# Substitutions in a nanobody against a Bifidobacterium IrrE-like protein

The target is an IrrE N-terminal-like domain-containing protein from Bifidobacterium.

Target sequence: MIDIESLAWTWARVVTLPMEVGIQGAFDRDTSTIFLADDLSDVQRSCVLAHEISHAKHRDHGCYGHGSPMERRADMDAARLLINPFEYAAAEVVCDNAIWLARELNVMPYIVHAYREWLYEHPEKANNLCRFDYF

Starting nanobody, numbered sequentially along the chain: QVQLVESGGALVQPGGSLRLSCAASGFTVSDYFMRWYRQAPGKEREWVAYITSKSGITSYEDSVKGRFTISRDDARNTVYLQMNSLKPEDTAVYYCAKISIGRSSFSPASWGQGTQVTVSS

Here is the predicted structure of the unmutated complex.
Amino acid sequence: MIDIESLAWTWARVVTLPMEVGIQGAFDRDTSTIFLADDLSDVQRSCVLAHEISHAKHRDHGCYGHGSPMERRADMDAARLLINPFEYAAAEVVCDNAIWLARELNVMPYIVHAYREWLYEHPEKANNLCRFDYF
Amino acid sequence: QVQLVESGGALVQPGGSLRLSCAASGFTVSDYFMRWYRQAPGKEREWVAYITSKSGITSYEDSVKGRFTISRDDARNTVYLQMNSLKPEDTAVYYCAKISIGRSSFSPASWGQGTQVTVSS
Repeated sequence: MIDIESLAWTWARVVTLPMEVGIQGAFDRDTSTIFLADDLSDVQRSCVLAHEISHAKHRDHGCYGHGSPMERRADMDAARLLINPFEYAAAEVVCDNAIWLARELNVMPYIVHAYREWLYEHPEKANNLCRFDYF
Repeated sequence: QVQLVESGGALVQPGGSLRLSCAASGFTVSDYFMRWYRQAPGKEREWVAYITSKSGITSYEDSVKGRFTISRDDARNTVYLQMNSLKPEDTAVYYCAKISIGRSSFSPASWGQGTQVTVSS
């Protein structure tokens, strides 16, 4: 099991505090700080931390609203950090429903969607995850 | 309309003290992260201190820890920077900024005009 809390501290300081409704976390490049809402479930916190670690690692800055690529990368980076590919492949054999997979893998559903998007863009990785290609 | 007006900058001797003020209008300072930045001639603007919304957690850049104190007066809608033991290296234009922090996005910071602090013999 990855220790997401310890990993986050290698890239940024982590400060937990009350935040506005709808805001779960943010990375502040100027101070090298990840701010987290204090009302997250353990699973939510792990996913938000993994997402913000991507921003910290890349030193992202500014308004991301127009920078959808940075948000998309952050979700994919979080998915690759939190999801073990062999556990994913095994779970998907049982059931390929994203909500079910999220519960089985102990992540939020958007992390499963980001992981699938990453696999779709890297078909060689998808083939290595327990698929027999047709002849 | 959001406005930030810094004041209190002056010429002081090394070892002196100043208190900067940032009067805000158009928003409530306690609802936002508020931050002081400074910009020395020929250098990029750098953060100095911040105070978080509501809970009022403060943090300082290493070179000013123990000498500078950020505070907030909610009744006056004003943020302060108390600067003690001033050094020539503290010479800069000081800016107050409103910070909006989202999950993965910031609103652009609103800035004041700045106030000049000069520390020289």

All structures and binding outcomes here are computed predictions, not measurements.

1. Gly102, in the binder's CDR3, brushes target Ile23, Gly25 and Ala26. Does Gly102Thr strengthen or weaken the complex? Result: It does neither in the prediction, so the starting design remains the baseline. Threonine adds only a glancing contact with target Cys63.

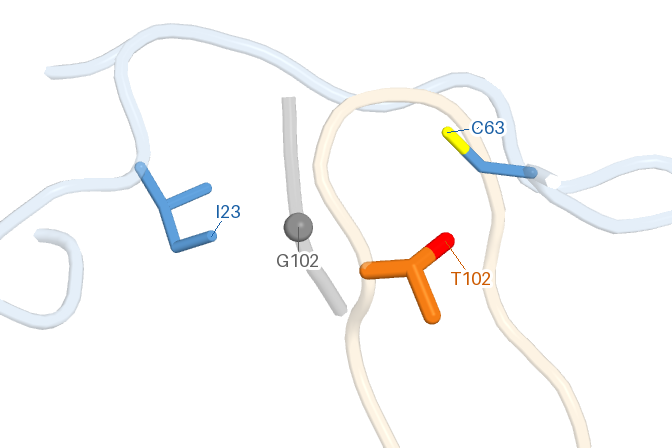
Gly102Thr near target Ile23 and Cys63, with the old side chain gray, the new one orange and target residues blue. In every panel, a dashed line is a polar contact in that particular model; only those that persist from model to model count as bonds in the text.

2. Binder Ser105, also in CDR3, grazes target Gly62 and Tyr64. Is Ser105Leu beneficial, detrimental or neutral? Result: Predicted to be beneficial, and it enters the baseline. Leucine packs against target Phe27, His55, Asp60 and Gly62, probably filling space that serine leaves open. Binder Ser104 gains a backbone hydrogen bond to target Phe27, while binder Phe33 loses its packing against target Leu17.

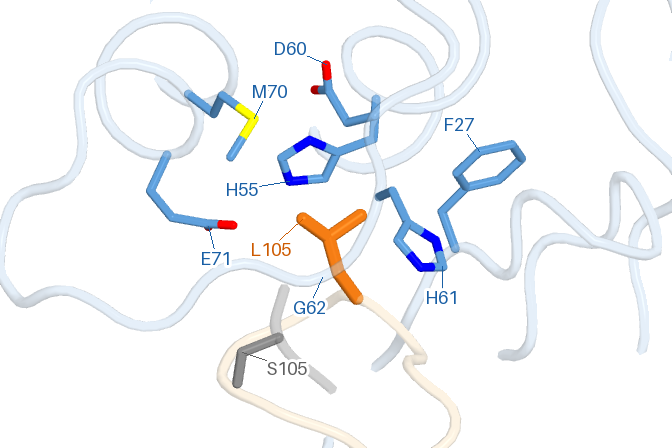
Ser105Leu with target Phe27, His55, Asp60 and Gly62.

3. In CDR1, Asp31 skims target Glu20 and Phe33 rests on target Phe35. In CDR3, Ser104 pairs with target Phe27's backbone and hydrogen-bonds to the target's helical His51, His55 and Glu71. What happens to binding with Asp31Asn, Phe33Lys and Ser104Arg? Result: Predicted binding gets much weaker, and the baseline stands. No reliable complex emerges; lost aromatic packing and crowding at 104 are both plausible causes.

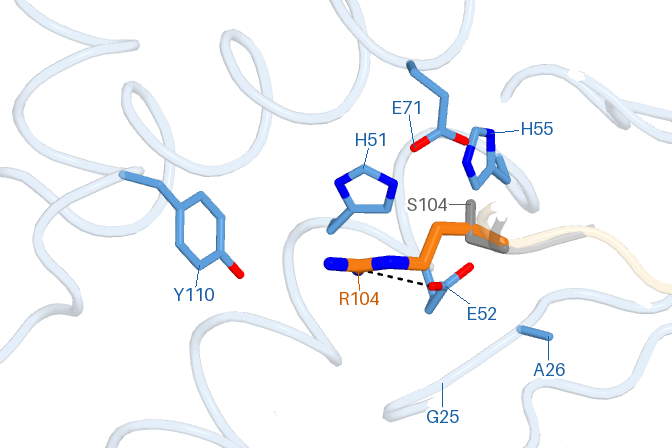
Ser104Arg with target His51, Glu52, His55 and Glu71.

4. Lys54, in CDR2, has no lasting contact with the target. Does Lys54Arg strengthen or weaken the complex? Result: Neither, as modelled, so lysine stays. Arginine keeps the positive charge and likewise finds no steady partner.

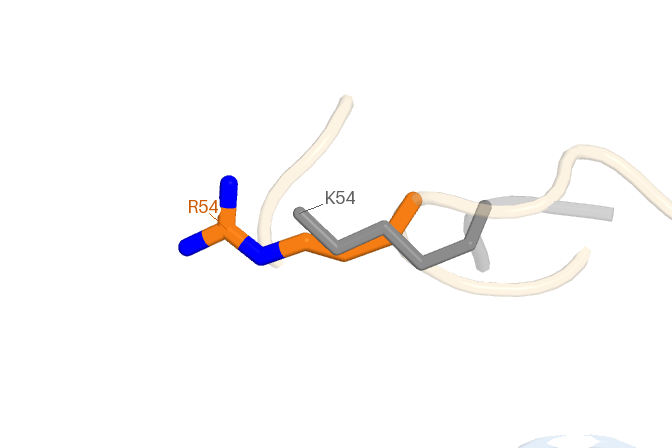
Lys54Arg, with no target residue near enough to draw.

5. CDR1's Tyr32 lightly touches target Glu20, CDR2's Tyr50 lies against target Thr31 and Phe35, and binder Ser104 makes the hydrogen bonds described above. Which label fits Tyr32Gly, Tyr50Pro and Ser104Arg: beneficial, detrimental or neutral? Result: Strongly detrimental in the prediction, and none is kept. The binder cannot be placed with confidence. Proline may distort its backbone, but this step isolates no single cause.

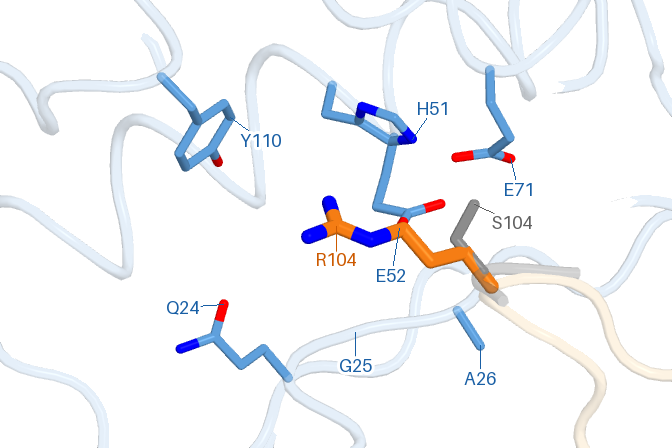
Ser104Arg with target His51, Glu52 and Glu71.

6. Binder Tyr32 only just reaches target Glu20. What happens if we go with Tyr32Arg? Result: Predicted binding is roughly unchanged, and tyrosine stays. Despite its complementary charge, arginine also merely grazes Glu20.

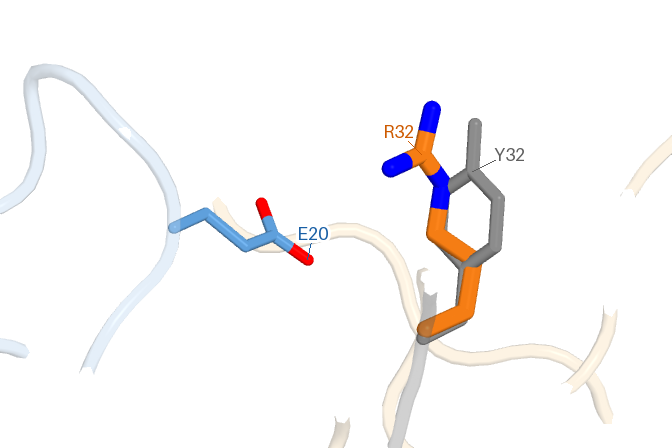
Tyr32Arg with target Glu20.

7. Binder Tyr50 covers target Thr31 and Phe35, while binder Ser104 and Leu105 both engage target Phe27 and His55, among others. Do Tyr50Asp, Ser104Gly and Leu105Asn strengthen or weaken the complex? Result: They greatly weaken the modelled complex, and the baseline holds. There is no dependable structure, but removing two packing side chains and a hydrogen-bonding hydroxyl together probably strips away too much.

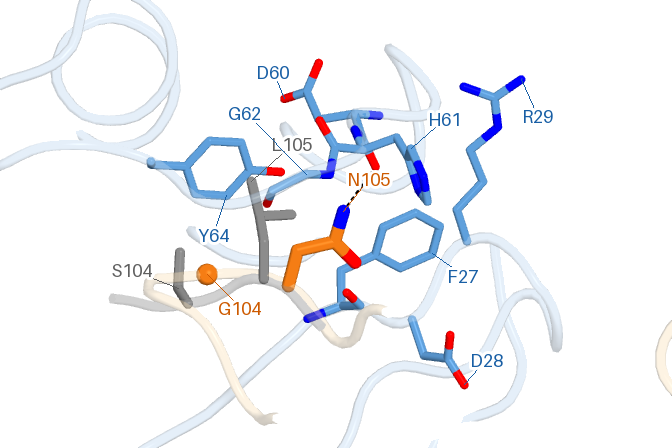
Leu105Asn and Ser104Gly with target Phe27, Asp60 and Gly62.

8. Arg35, in CDR1, forms salt bridges with target Asp28 and Asp30, and binder Ser104 bonds to target Phe27, His51, His55 and Glu71. Are Arg35Glu and Ser104Phe together beneficial, detrimental or neutral? Result: Predicted to be highly detrimental, so both are dropped. No trustworthy arrangement is found. Charge repulsion at 35 and bulk at 104 could each contribute.

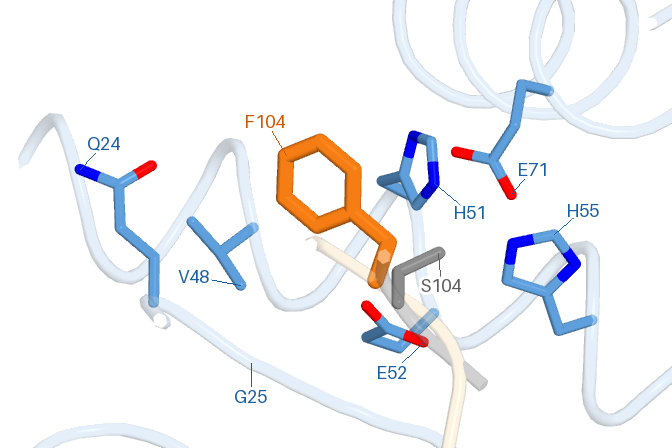
Ser104Phe with target His51, Glu52, His55 and Glu71.

9. Binder Tyr32 and CDR2's Thr52 brush target Glu20 and Leu17, respectively. CDR3's Phe106 packs against the target's strand residues Ala26, Asp28 and Phe35 and pairs with Phe27's backbone. How does binding respond to Tyr32Phe, Thr52Ile and Phe106Thr? Result: It is predicted to weaken, leaving the baseline unchanged. Phe32 has no steady contact, and Ile52 packs against Leu17. Thr106 keeps the backbone bond and both touches and hydrogen-bonds to Asp28, but loses Ala26 and Phe35. That lost nonpolar contact may outweigh the gains.

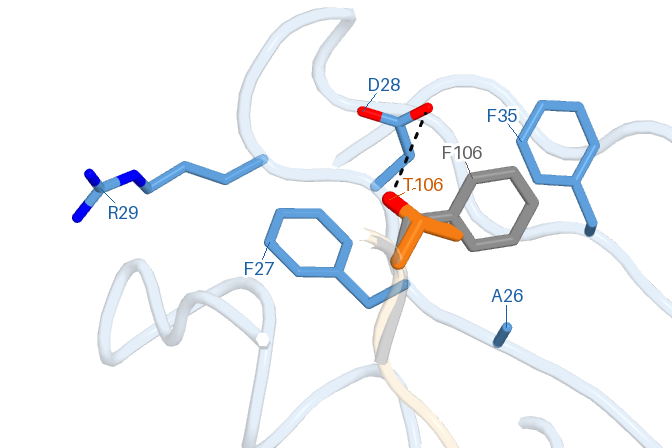
Phe106Thr with target Ala26, Phe27, Asp28 and Phe35.

10. Binder Arg35 pairs with target Asp28 and Asp30. Does Arg35Thr alone strengthen or weaken the complex? Result: It sharply weakens the predicted complex, so arginine stays. The model finds no convincing placement, probably because short, neutral threonine cannot replace the salt bridges.

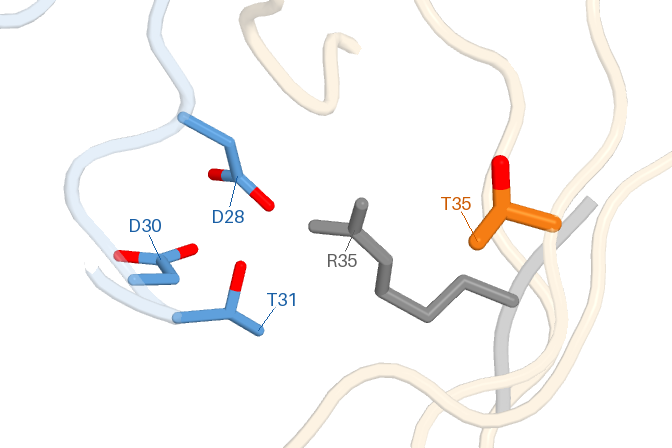
Arg35Thr with target Asp28, Asp30 and Thr31.

11. Binder Ser104 hydrogen-bonds to target His51, His55 and Glu71. Is Ser104Tyr alone beneficial, detrimental or neutral? Result: Detrimental, as computed, and serine stays. Tyrosine keeps the backbone bond to target Phe27 and packs against His51, Glu52 and Glu71, but the other hydrogen bonds vanish and binder Arg103 loses its packing against Glu71. This polar site seems to prefer a small hydroxyl side chain.

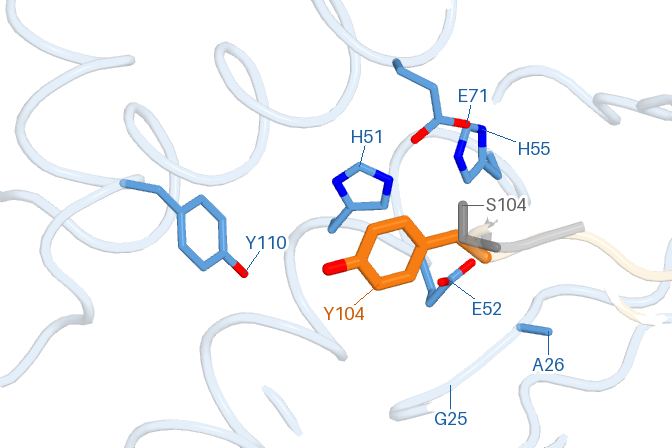
Ser104Tyr with target His51, Glu52, His55 and Glu71.

12. In CDR3, Arg103 leans on target Glu71, and Phe106 on target Ala26, Asp28 and Phe35. What happens with Arg103Lys and Phe106Leu? Result: Predicted binding improves, and both join the baseline. Each new residue keeps the same partners, including the backbone bond from 106 to target Phe27, so the contacts do not explain the gain.

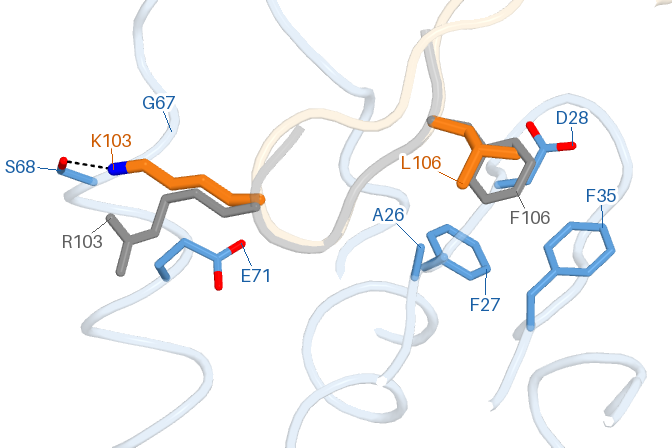
Phe106Leu and Arg103Lys with target Ala26, Asp28, Phe35 and Glu71.

13. Binder Thr52 now rests on target Leu17, and binder Leu106 holds the strand contacts just described. Do Thr52Tyr and Leu106Glu strengthen or weaken the complex? Result: They are predicted to weaken it severely, and neither is kept. Tyr52 retains Leu17 and hydrogen-bonds to target Pro18's backbone, but Glu106 only skims target Cys63. The binder shifts: its Leu105 takes over the pairing with target Phe27, and its Ser104 loses bonds to Phe27, His51 and His55. A carboxylate probably fits poorly between target Asp28 and Phe35.

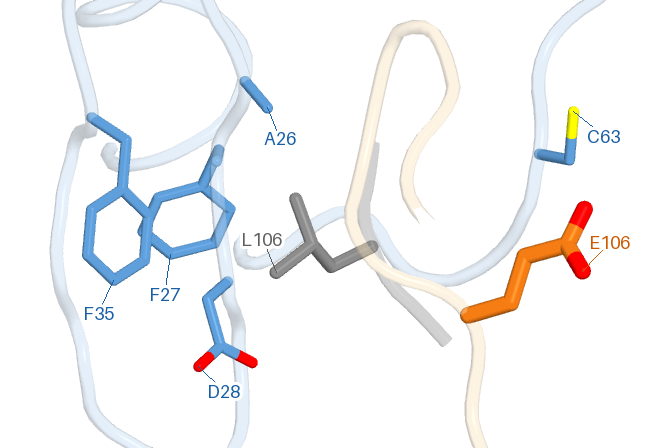
Leu106Glu with target Phe27, Asp28, Phe35 and Cys63.

14. Binder Phe33 now touches both Leu17 and Phe35 of the target. Is Phe33Leu beneficial, detrimental or neutral? Result: Detrimental in the model, so phenylalanine stays. Leucine keeps Phe35 but loses Leu17, suggesting it is too small to span this hydrophobic patch.

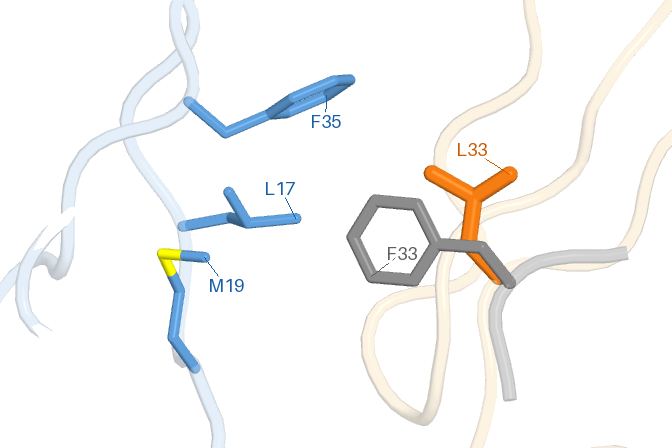
Phe33Leu with target Leu17, Met19 and Phe35.

15. In CDR3, Ile101 meets target Ile23; Leu105 nestles among target Phe27, His55, Asp60, Gly62 and Met70; and Leu106 covers target Ala26, Asp28 and Phe35. What do Ile101Leu, Leu105Ser and Leu106Phe do to binding? Result: It gets far weaker in the prediction, and the baseline stands. Leu101 keeps Ile23, Phe106 loses Ala26, and Ser105 exchanges leucine's packing for a bond to Gly62's backbone and contact with target Tyr64. Binder Lys103 and Ser107 also lose packing. Step 2 points to Leu105Ser as a likely contributor.

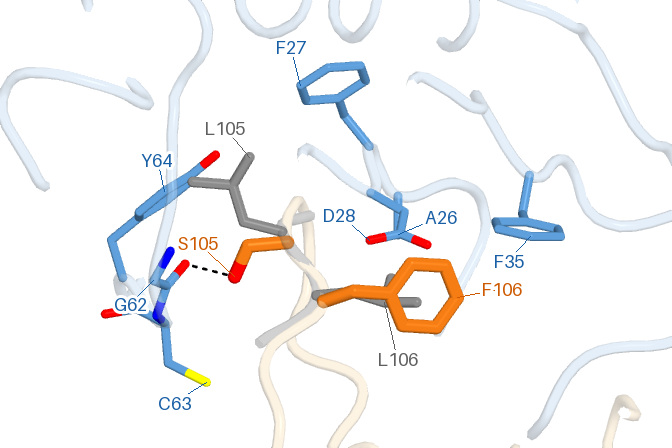
Leu105Ser and Leu106Phe with target Phe27, Phe35, Gly62 and Tyr64.

16. Binder Phe33 and Tyr50 share target Phe35 and also touch target Leu17 and Thr31, respectively. Do Phe33Ile and Tyr50Ser strengthen or weaken the complex? Result: They greatly weaken the computed complex and are discarded. The binder's placement becomes uncertain, plausibly because both rings over this patch are gone.

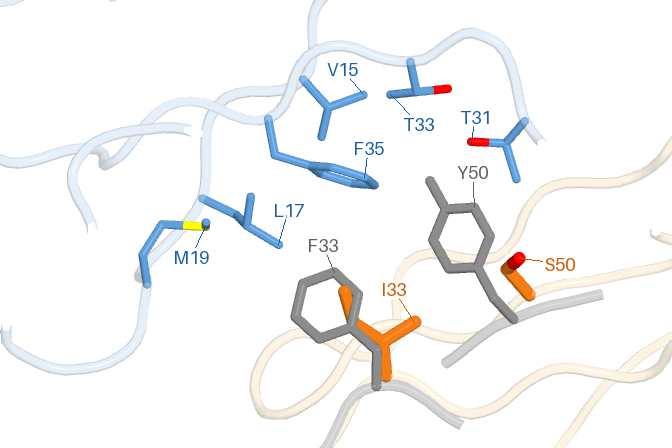
Tyr50Ser and Phe33Ile with target Leu17, Thr31 and Phe35.

17. Binder Tyr50 contacts target Thr31 and Phe35, binder Thr52 meets target Leu17, and binder Ser104 occupies its polar site. Are Tyr50Met, Thr52Phe and Ser104Arg beneficial, detrimental or neutral? Result: Predicted to be very detrimental, and none is adopted. Met50 keeps only Phe35, while Phe52 reaches target Val15, Leu17 and Phe35. Arg104 retains the backbone pairing and forms a salt bridge with target Glu52, but lacks serine's bonds to His51, His55 and Glu71. Binder Ile57 and Lys103 lose packing too. The new contacts apparently cannot repay these losses.

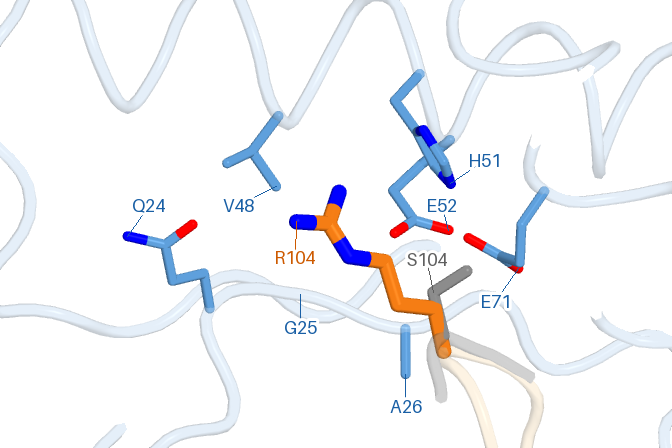
Ser104Arg with target Val48, His51, Glu52 and Glu71.

18. In CDR3, Lys103 lies against target Glu71, Ser107 touches target Gly62, and Ala109 has no stable partner. What happens with Lys103Gly, Ser107Asp and Ala109Ser? Result: Predicted binding improves, and all three enter the baseline. Gly103 grazes target His66 and Glu71, and Ser109 remains unengaged. Asp107 adds a hydrogen bond to Gly62's backbone but sits near the like-charged target Asp30, which loses its salt bridge to binder Arg35. Binder Ser104 gains a hydrogen bond to target Glu52 and a backbone hydrogen bond with Glu71. The loop may settle more snugly, though no single substitution can be credited.

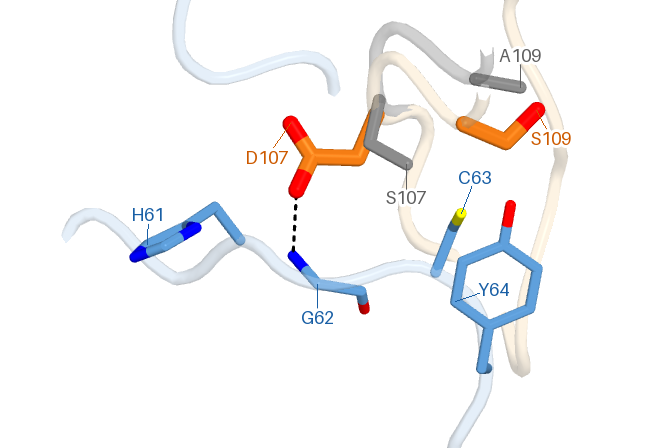
Ser107Asp and Ala109Ser with target His61, Gly62, Cys63 and Tyr64.

The best design comes from step 18 and is predicted to bind far better than the start. Relative to that start, it carries Arg103Gly, Ser105Leu, Phe106Leu, Ser107Asp and Ala109Ser, all in CDR3.

Final sequence: QVQLVESGGALVQPGGSLRLSCAASGFTVSDYFMRWYRQAPGKEREWVAYITSKSGITSYEDSVKGRFTISRDDARNTVYLQMNSLKPEDTAVYYCAKISIGGSLLDPSSWGQGTQVTVSS

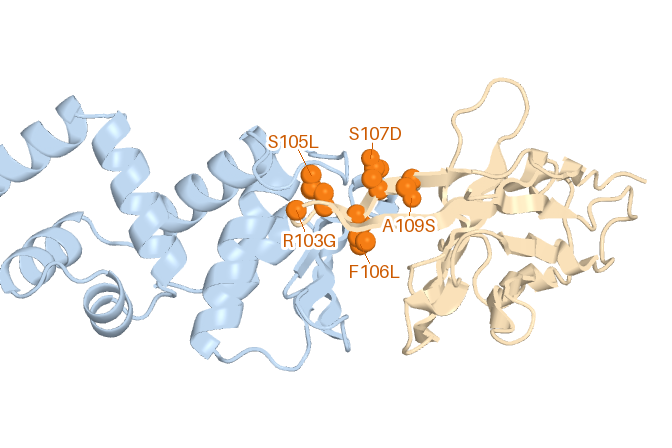
The final complex, with the target pale blue, the binder pale orange and side chains that differ from the start as orange spheres.

Against this target, the predictions favor a CDR3 that pairs its backbone with target Phe27. They favor serine at 104 for the polar site formed by target His51, Glu52, His55 and Glu71, leucine at 105 against target Phe27 and His55, and a hydrophobic residue at 106 over target Ala26 and Phe35. Elsewhere on the binder, they favor Arg35 facing target Asp28, and aromatic rings at 33 and 50 around target Phe35.

The predictions disfavor replacing binder Arg35, shrinking Phe33 or adding bulk at 104. Polar residues at 105 or 106 and replacements for Tyr50 also fare poorly, though mostly within combined substitutions. The single changes tried at peripheral positions 32, 54 and 102 make little predicted difference.